Changes to a nanobody against a globin from Myida

The target was a globin from Myida, with this sequence: MPADSRPEVEAPCASTGLLASQKVVIATSWAVMMENPTENGVEMFVRLFKNYPDVQGHFAKLSTLSVEELKRSPVLIAHAQKALAAINHLVDSLDEPGELVASIQNLAQDHQHRGVTSDDFKIVLSTLQSHLAHVLKDRYDDVTATAWKQCCDVIWSVVDADMNKNS

The starting nanobody, numbered sequentially along the chain, was: EVQLVESGGGLVQPGGSLRLSCAASGFTFSSYDFAWFRQAPGKEREFVAESGKNGGKYYGASVVGRFTMSRDDSKNTVYLQMNSLRAEDTAVYYCAADDDDDLWWWPEYWGQGTLVTVSS

The predicted pose of the binder on its target:
């Protein structure tokens, strides 16, 4: 008694592996984060540094700050705003694979010059997913979680490839 | 000495456009990241846009799709093209520059700002 399946199965994007339906789910769930981008960005980084103090060490001006000092830091606030702007651009570029890849490569190069590794990116992307789950609560269903995992895996693979292309 | 001088602010109606300029002197232009920040009365300074020395461009959530940052190395000048302006874009706009990893999260050099007022 299954309801009729949709007559066609979506083909994954050749560049990203994301289904069109997954891109929509990413965009709609991300829009919730962007209702309060500064607050969400700061909370995401506080979660990151609490769970991964070594990552906090990449931020020289932040490396010794307590949680309360971090929440008030103009440095963290500015970085959080920039980070969410960068992620927002990646989300907006999901249907433009050339722009998406170029943007990820620019992010990778900027961070590599500052000693950030692809493993550090993986940690940040995992924290983003955890924070999305926190913000969205019941709305972060299996479909949404799967879409974000696929998206973050693609982002990481581009970062990793870019950071390791010297040979 | 390093100097950043903003210009191009003014009064504009909602839906209008303005182009801000930031003339930079006292340093090697290509060695710096440049950013625009803004501050509305009673609010914290807010990130608007950044043009990194490695080619990255980033825009704040409230301005993405409406503002475009560019640079002209021959004139040592960065620009902020602001389109589809809204009342909430009213603020003093600051040009900022940062020369490397030592201050990469908070710009070391700041201009004096230029006022943009969006009012019907």
């Amino acid at each position: 008694m299954p309801a009729d399946s949709r007559p066609e199965v979506e083909a994954p994007c050749a560049s990203t592996g994301l289904l069109a339906s997954q891109k929509v789910v990413i965009a709609t769930s991300w829009a919730v984060m962007m209702e309060n981008p500064t607050e969400n960005g700061v909370e995401m980084f506080v979660r990151l540094f609490k769970n991964y103090p070594d990552v906090q060490g990449h931020f020289a001006k932040l490396s010794t700050l307590s949680v309360e000092e971090l929440k008030r830091s103009p440095v963290l606030i500015a970085h959080a705003q920039k980070a969410l702007a960068a992620i927002n651009h990646l989300v907006d570029s999901l249907d433009e694979p050339g722009e998406l890849v170029a943007s990820i490569q620019n992010l990778a190069q900027d961070h590599q010059h500052r000693g950030v590794t692809s493993d550090d990116f993986k940690i940040v992307l995992s924290t983003l997913q955890s924070h999305l789950a926190h913000v969205l609560k019941d709305r972060y269903d299996d479909v949404t979680a799967t879409a974000w995992k696929q998206c973050c895996d693609v982002i990481w693979s581009v970062v990793d490839a870019d950071m390791n292309k010297n040979s | 000495e390093v100097q950043l001088v903003e210009s191009g602010g003014g009064l504009v109606q909602p839906g209008g456009s303005l182009r801000l300029s930031c003339a930079a002197s006292g340093f090697t232009f290509s060695s710096y990241d440049f950013a625009w920040f803004r501050q509305a009365p009673g609010k914290e300074r807010e990130f608007v846009a950044e043009s990194g020395k490695n080619g990255g461009k980033y825009y704040g959530a409230s301005v993405v799709g409406r503002f475009t940052m560019s640079r002209d190395d021959s004139k040592n000048t960065v620009y902020l093209q602001m389109n589809s302006l809204r009342a909430e874009d009213t603020a003093v706009y600051y040009c900022a520059a940062d020369d490397d990893d030592d201050l990469w999260w908070w710009p070391e050099y700041w201009g004096q700002g230029t006022l943009v007022t969006v009012s019907s």

All structures and binding changes described here are computational predictions, not experimental observations.

The first trial, G56N/Y58D in CDR2, was computed to be negative for binding against the starting design. Binder Y58 had rested against target A86 and L107, while G56 grazed target N106. The variant could not be placed reliably. A carboxylate probably suited that nonpolar helical patch poorly, although the two changes were not separated.

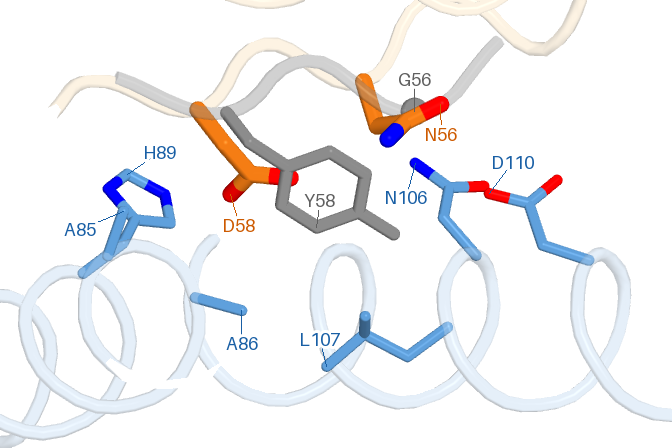
G56N/Y58D near target A86, N106 and L107, with old side chains gray, new ones orange and target residues blue. In every panel, a dashed line is a polar contact in that particular model; only those that persist from model to model count as bonds in the text.

Under Y59K, also in CDR2, interaction with the target was predicted to be disfavoured. The tyrosine had only brushed target A85, yet the lysine variant had no dependable pose. So slight a contact does not explain the loss.

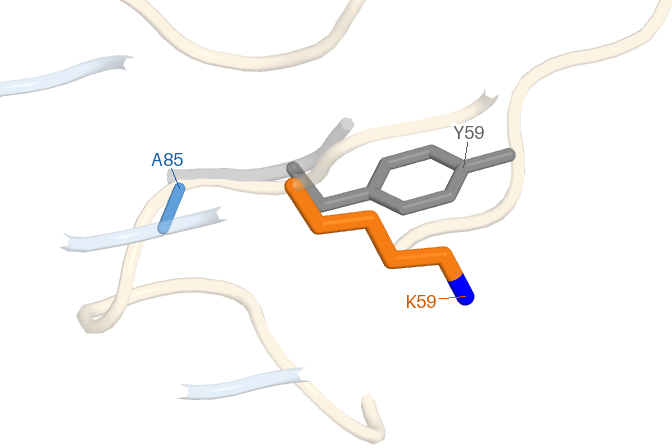
Y59K beside target A85.

Upon Y58F, the complex was expected to form less readily. Phenylalanine retained the ring that had lain against target A86 and L107, but the binder's placement became uncertain. The hydroxyl may have mattered, though no hydrogen bond had been identified for it.

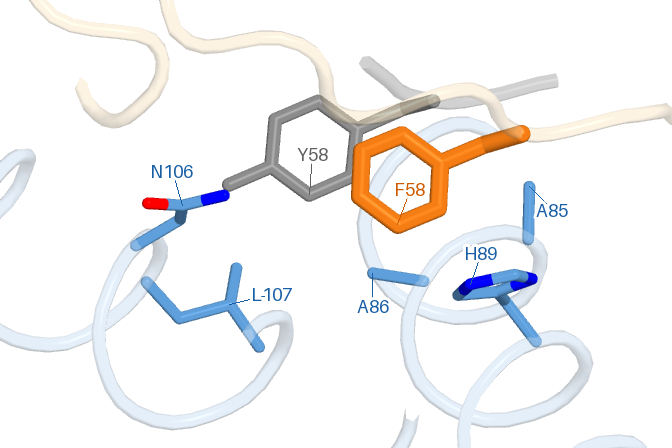
Y58F near target A85, A86 and L107.

For W104Y in CDR3, predicted affinity showed no real departure from the starting design, which was kept. The tryptophan had leaned on target H111 and R114. The smaller tyrosine met target K61 instead, while binder L103 settled against R114, perhaps compensating.

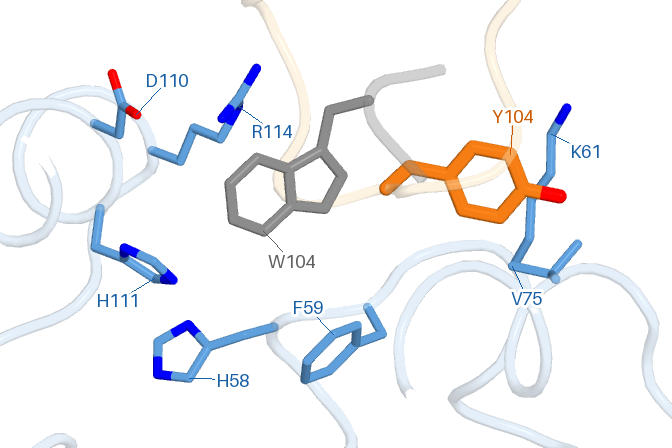
W104Y among target K61, H111 and R114.

With D101H, the nanobody was predicted to rank alongside the starting design. This CDR3 aspartate had lain against target R114, whereas histidine found no lasting partner. Binder L103 again took up contact with the arginine, suggesting that the aspartate's contribution was replaceable.

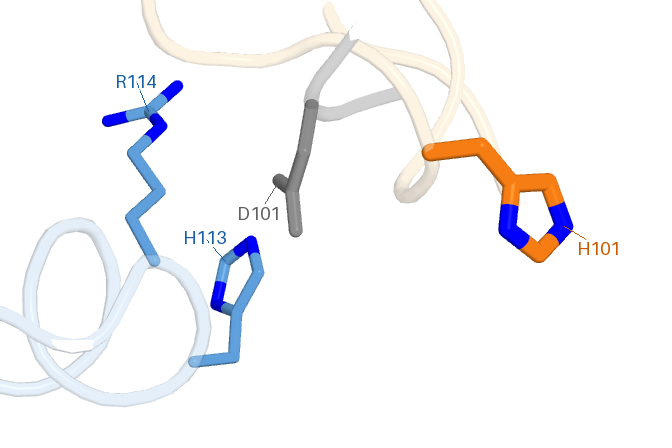
D101H near target H113 and R114.

D33S, in CDR1, was computed to be negative for binding. The aspartate had formed a salt bridge with target R114, which neutral serine could not reproduce, and no convincing pose emerged. The starting interface seemed to rely on that charge pair.

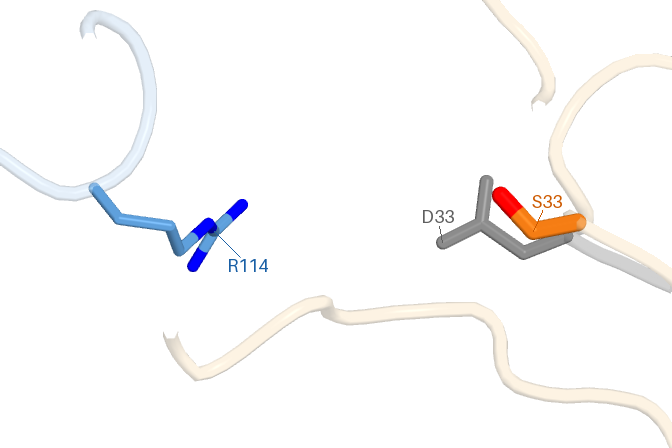
D33S beside target R114.

Under L103I, the modelled interaction was essentially unaffected. In the starting design this CDR3 leucine had no consistent target contact, and its β-branched isomer only skimmed target H79, apparently adding little.

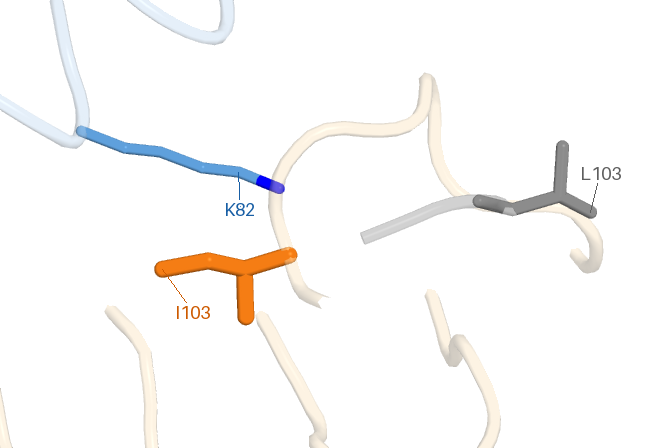
L103I near target K82, with the old binder superimposed on the new pose.

Upon L103F, the complex was predicted to form about as readily as before. Unlike leucine, the aromatic ring nestled against target F59 and V116. These were chemically suitable partners, but the extra nonpolar contact brought no clear advantage, and the change was dropped.

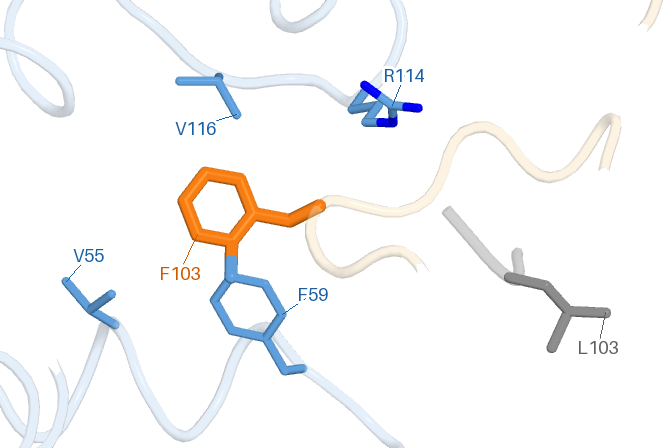
L103F near target F59 and V116, with the old binder superimposed on the new pose.

For Y58R, predicted affinity declined from the starting design. A long, flexible cation replaced the ring against target A86 and L107, leaving no trustworthy pose. Together with the earlier aspartate, this suggested that the patch tolerated neither charge.

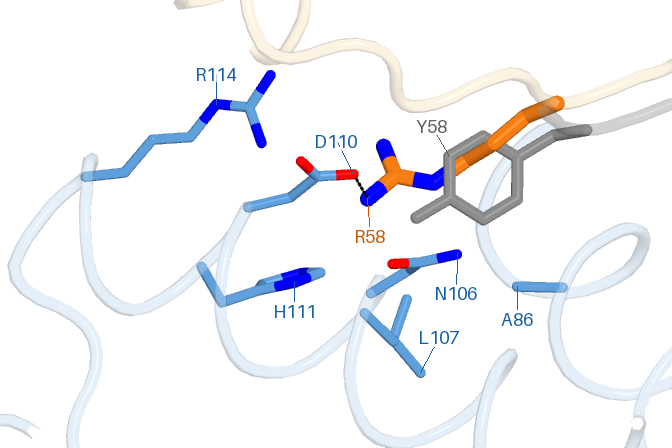
Y58R near target A86, L107 and D110.

With D102G in CDR3, the binder was expected to rank level with the starting design, which remained the best design so far. A glancing contact with target K61 gave way to an equally faint one with target R114, so the side chain seemed to contribute little.

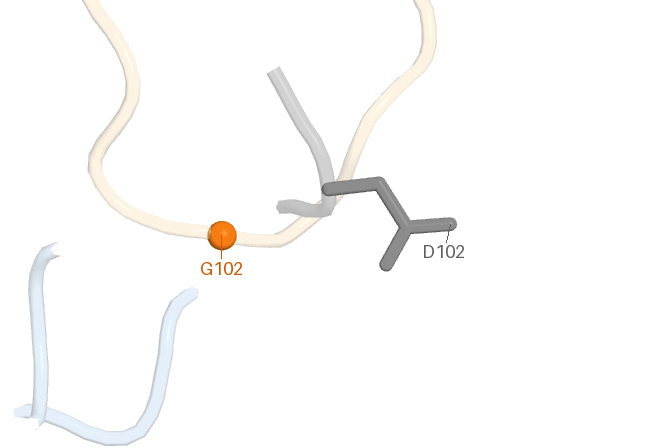
D102G, with the old binder superimposed on the new pose and no target residue near enough to draw.

L103D was computed to be positive for binding and was carried forward. Where leucine had lacked a regular partner, aspartate lay against K61 in a target loop, plausibly helped by their opposite charges, although no salt bridge appeared. Elsewhere, binder N54 gained a backbone hydrogen bond to target N106, and binder Y58 exchanged target L107 for A85 and H89. The salt bridge from binder D33 to target R114 was lost, so it was apparently dispensable in this arrangement.

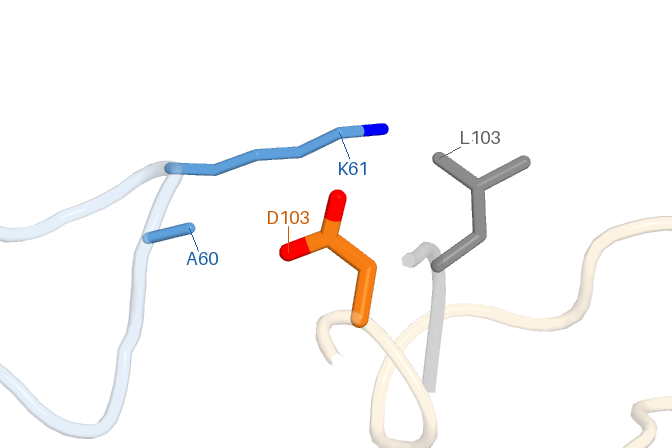
L103D beside target A60 and K61.

Under G55F/G56S in CDR2, the predicted interaction was much the same as for the L103D design, and the pair was not kept. Both glycines had grazed target N106. Serine made fuller contact with that polar residue, while the phenylalanine found nothing to hold.

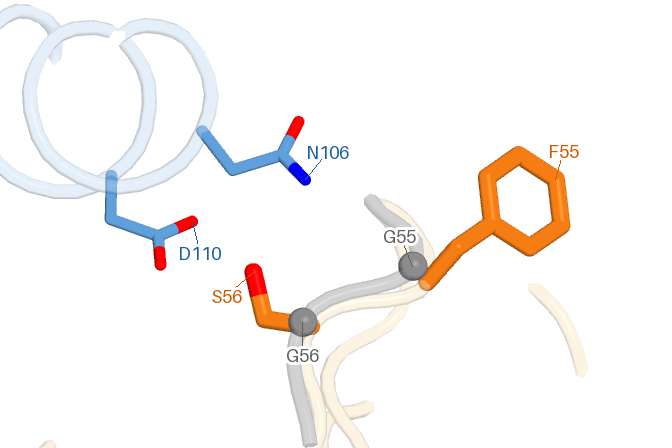
G55F/G56S near target N106 and D110.

Upon D100V, the complex was predicted to form far more readily, making D100V/L103D the best design so far. The aspartate had contacted target H113 and formed a salt bridge with R114, yet valine merely brushed both. The gains lay further along CDR3: binder D103 settled against target A60 with a hydrogen bond between their backbones, and binder W104 reached target K61. Meanwhile, binder F47, N54 and Y58 lost their respective contacts with target A85, N106 and H89. Removing one charge from a run of aspartates may have eased repulsion within the loop and let it seat better.

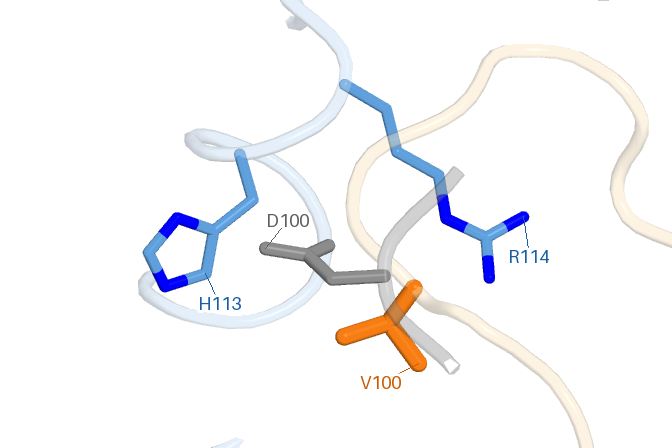
D100V beside target H113 and R114.

For D99E/W105V in CDR3, predicted affinity fell steeply from the best design so far. Binder W105 had hydrogen-bonded to the backbone of target H58 and fitted among target F59, H79, H111, R114 and V116. Valine reached only target F59, V75 and H79. Binder W104 left target K61 for H79, H111 and R114, and the backbone bond between binder D103 and target A60 disappeared. At binder position 99, glutamate lost just a faint contact with target R114. Losing the indole was the likelier cause, though this trial did not isolate it.

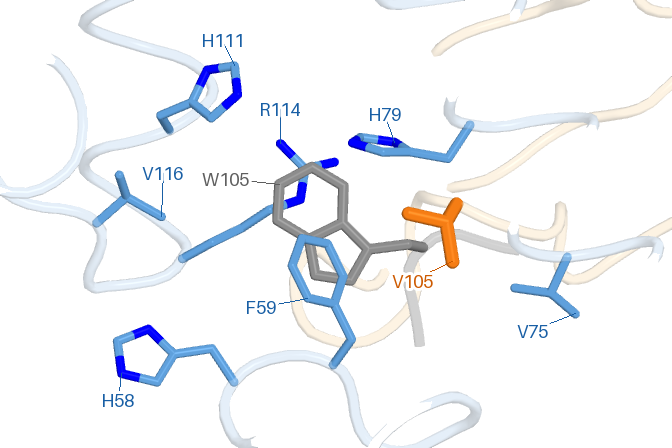
W105V among target H58, F59, V75, H79 and H111.

With G56N/Y58L, the binder was predicted to rank above the best design so far, and both changes were kept. Asparagine rested against target N106, which glycine had hardly reached. Leucine retained the tyrosine's contacts with target A85 and A86 and traded L107 for K82, while binder D102 gained a backbone hydrogen bond to target R114. An aliphatic side chain plausibly suited the alanines and the lysine's hydrocarbon stem, but neither change could be credited alone. G56N had also been part of the first trial, with a different partner and before the CDR3 changes.

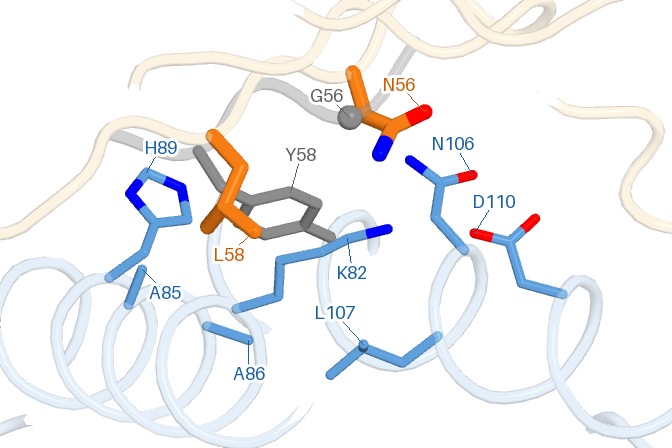
G56N/Y58L near target K82, A85, A86 and N106.

L58D was computed to be strongly negative for binding against this new design. Leucine had covered target K82, A85 and A86, whereas the aspartate variant could not be positioned with confidence. Because binder N56 stayed constant, the loss traced to position 58. Burying a carboxylate against the alanines probably cost more than the nearby lysine could repay.

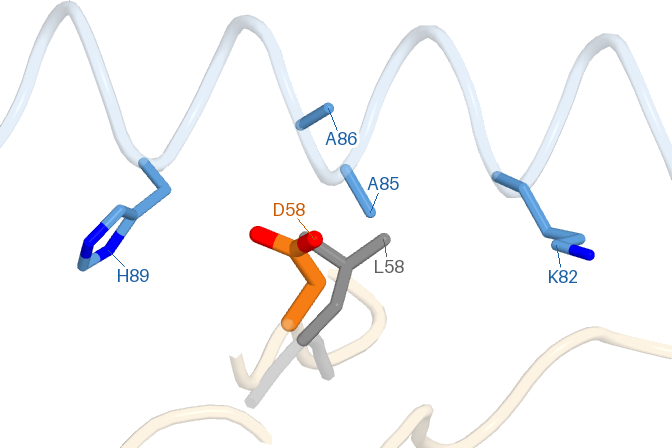
L58D near target K82, A85 and A86.

Under D98S in CDR3, interaction was predicted to be heavily disfavoured. Binder D98 had by now formed a salt bridge with target R114, and serine made no persistent contact. The backbone bond from binder D103 to target A60 also vanished, suggesting that the charge pair helped hold the whole loop in register.

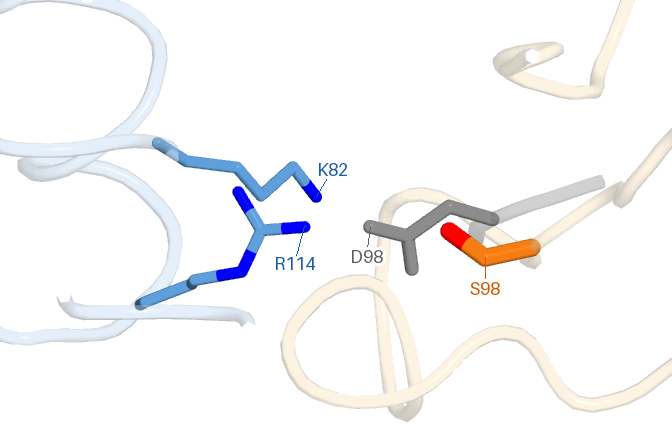
D98S near target K82 and R114.

Upon W105L, the complex was expected to form far less readily. Leucine contacted target F59, L62, V75 and H79, but lacked the indole's hydrogen bond to target H58 and its reach to H111, R114 and V116. Binder D103 swapped its backbone bond with target A60 for a salt bridge to K61, and binder D98 lost its bridge to target R114. Binder W104 gained contact with target H79, and a close approach of binder D33 to the like-charged target D110 was relieved, but these did not make up the loss. As with valine, hydrophobicity alone seemed no substitute for tryptophan's size and hydrogen-bond donor.

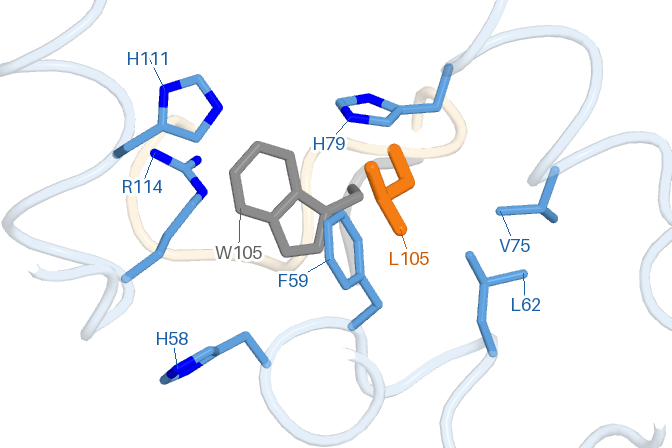
W105L among target H58, F59, L62, V75 and H79.

The best design overall carried G56N/Y58L/D100V/L103D. It was predicted to bind far better than the starting nanobody, with a confidently modelled interface. Its sequence was: EVQLVESGGGLVQPGGSLRLSCAASGFTFSSYDFAWFRQAPGKEREFVAESGKNGNKLYGASVVGRFTMSRDDSKNTVYLQMNSLRAEDTAVYYCAADDVDDDWWWPEYWGQGTLVTVSS

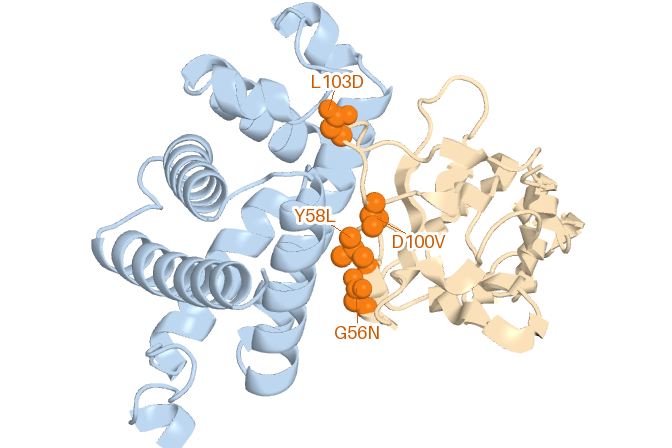
The whole final complex, with the target pale blue, the binder pale orange and side chains that differ from the start as orange spheres.

Against this globin, the predictions favoured a CDR3 built around tryptophan at 105, spanning target F59, H79, H111, R114 and V116 and bonding to the H58 backbone, and aspartate at 98, paired with target R114. They preferred valine to aspartate at binder position 100, and aspartate to the nonpolar residues tried at 103, beside target A60 and K61. Binder V100 and D102 added backbone hydrogen bonds to target R114. In CDR2, they favoured leucine at 58 against target K82, A85 and A86, together with asparagine at 56 against target N106.

Other contacts were present at both start and finish but went untested: binder E50 paired with target K82, framework F37 and F47 covered target A78, Q81 and K82, binder A61 met target P37, and binder W106 lay across target P74, V75 and A78. The predictions argued against smaller aliphatic residues at binder position 105, serine at 98 and either charge at 58. In the starting design they also disfavoured Y58F, Y59K and D33S. An added contact or salt bridge was not enough by itself, and seemed to help only when the rest of CDR3 stayed well seated.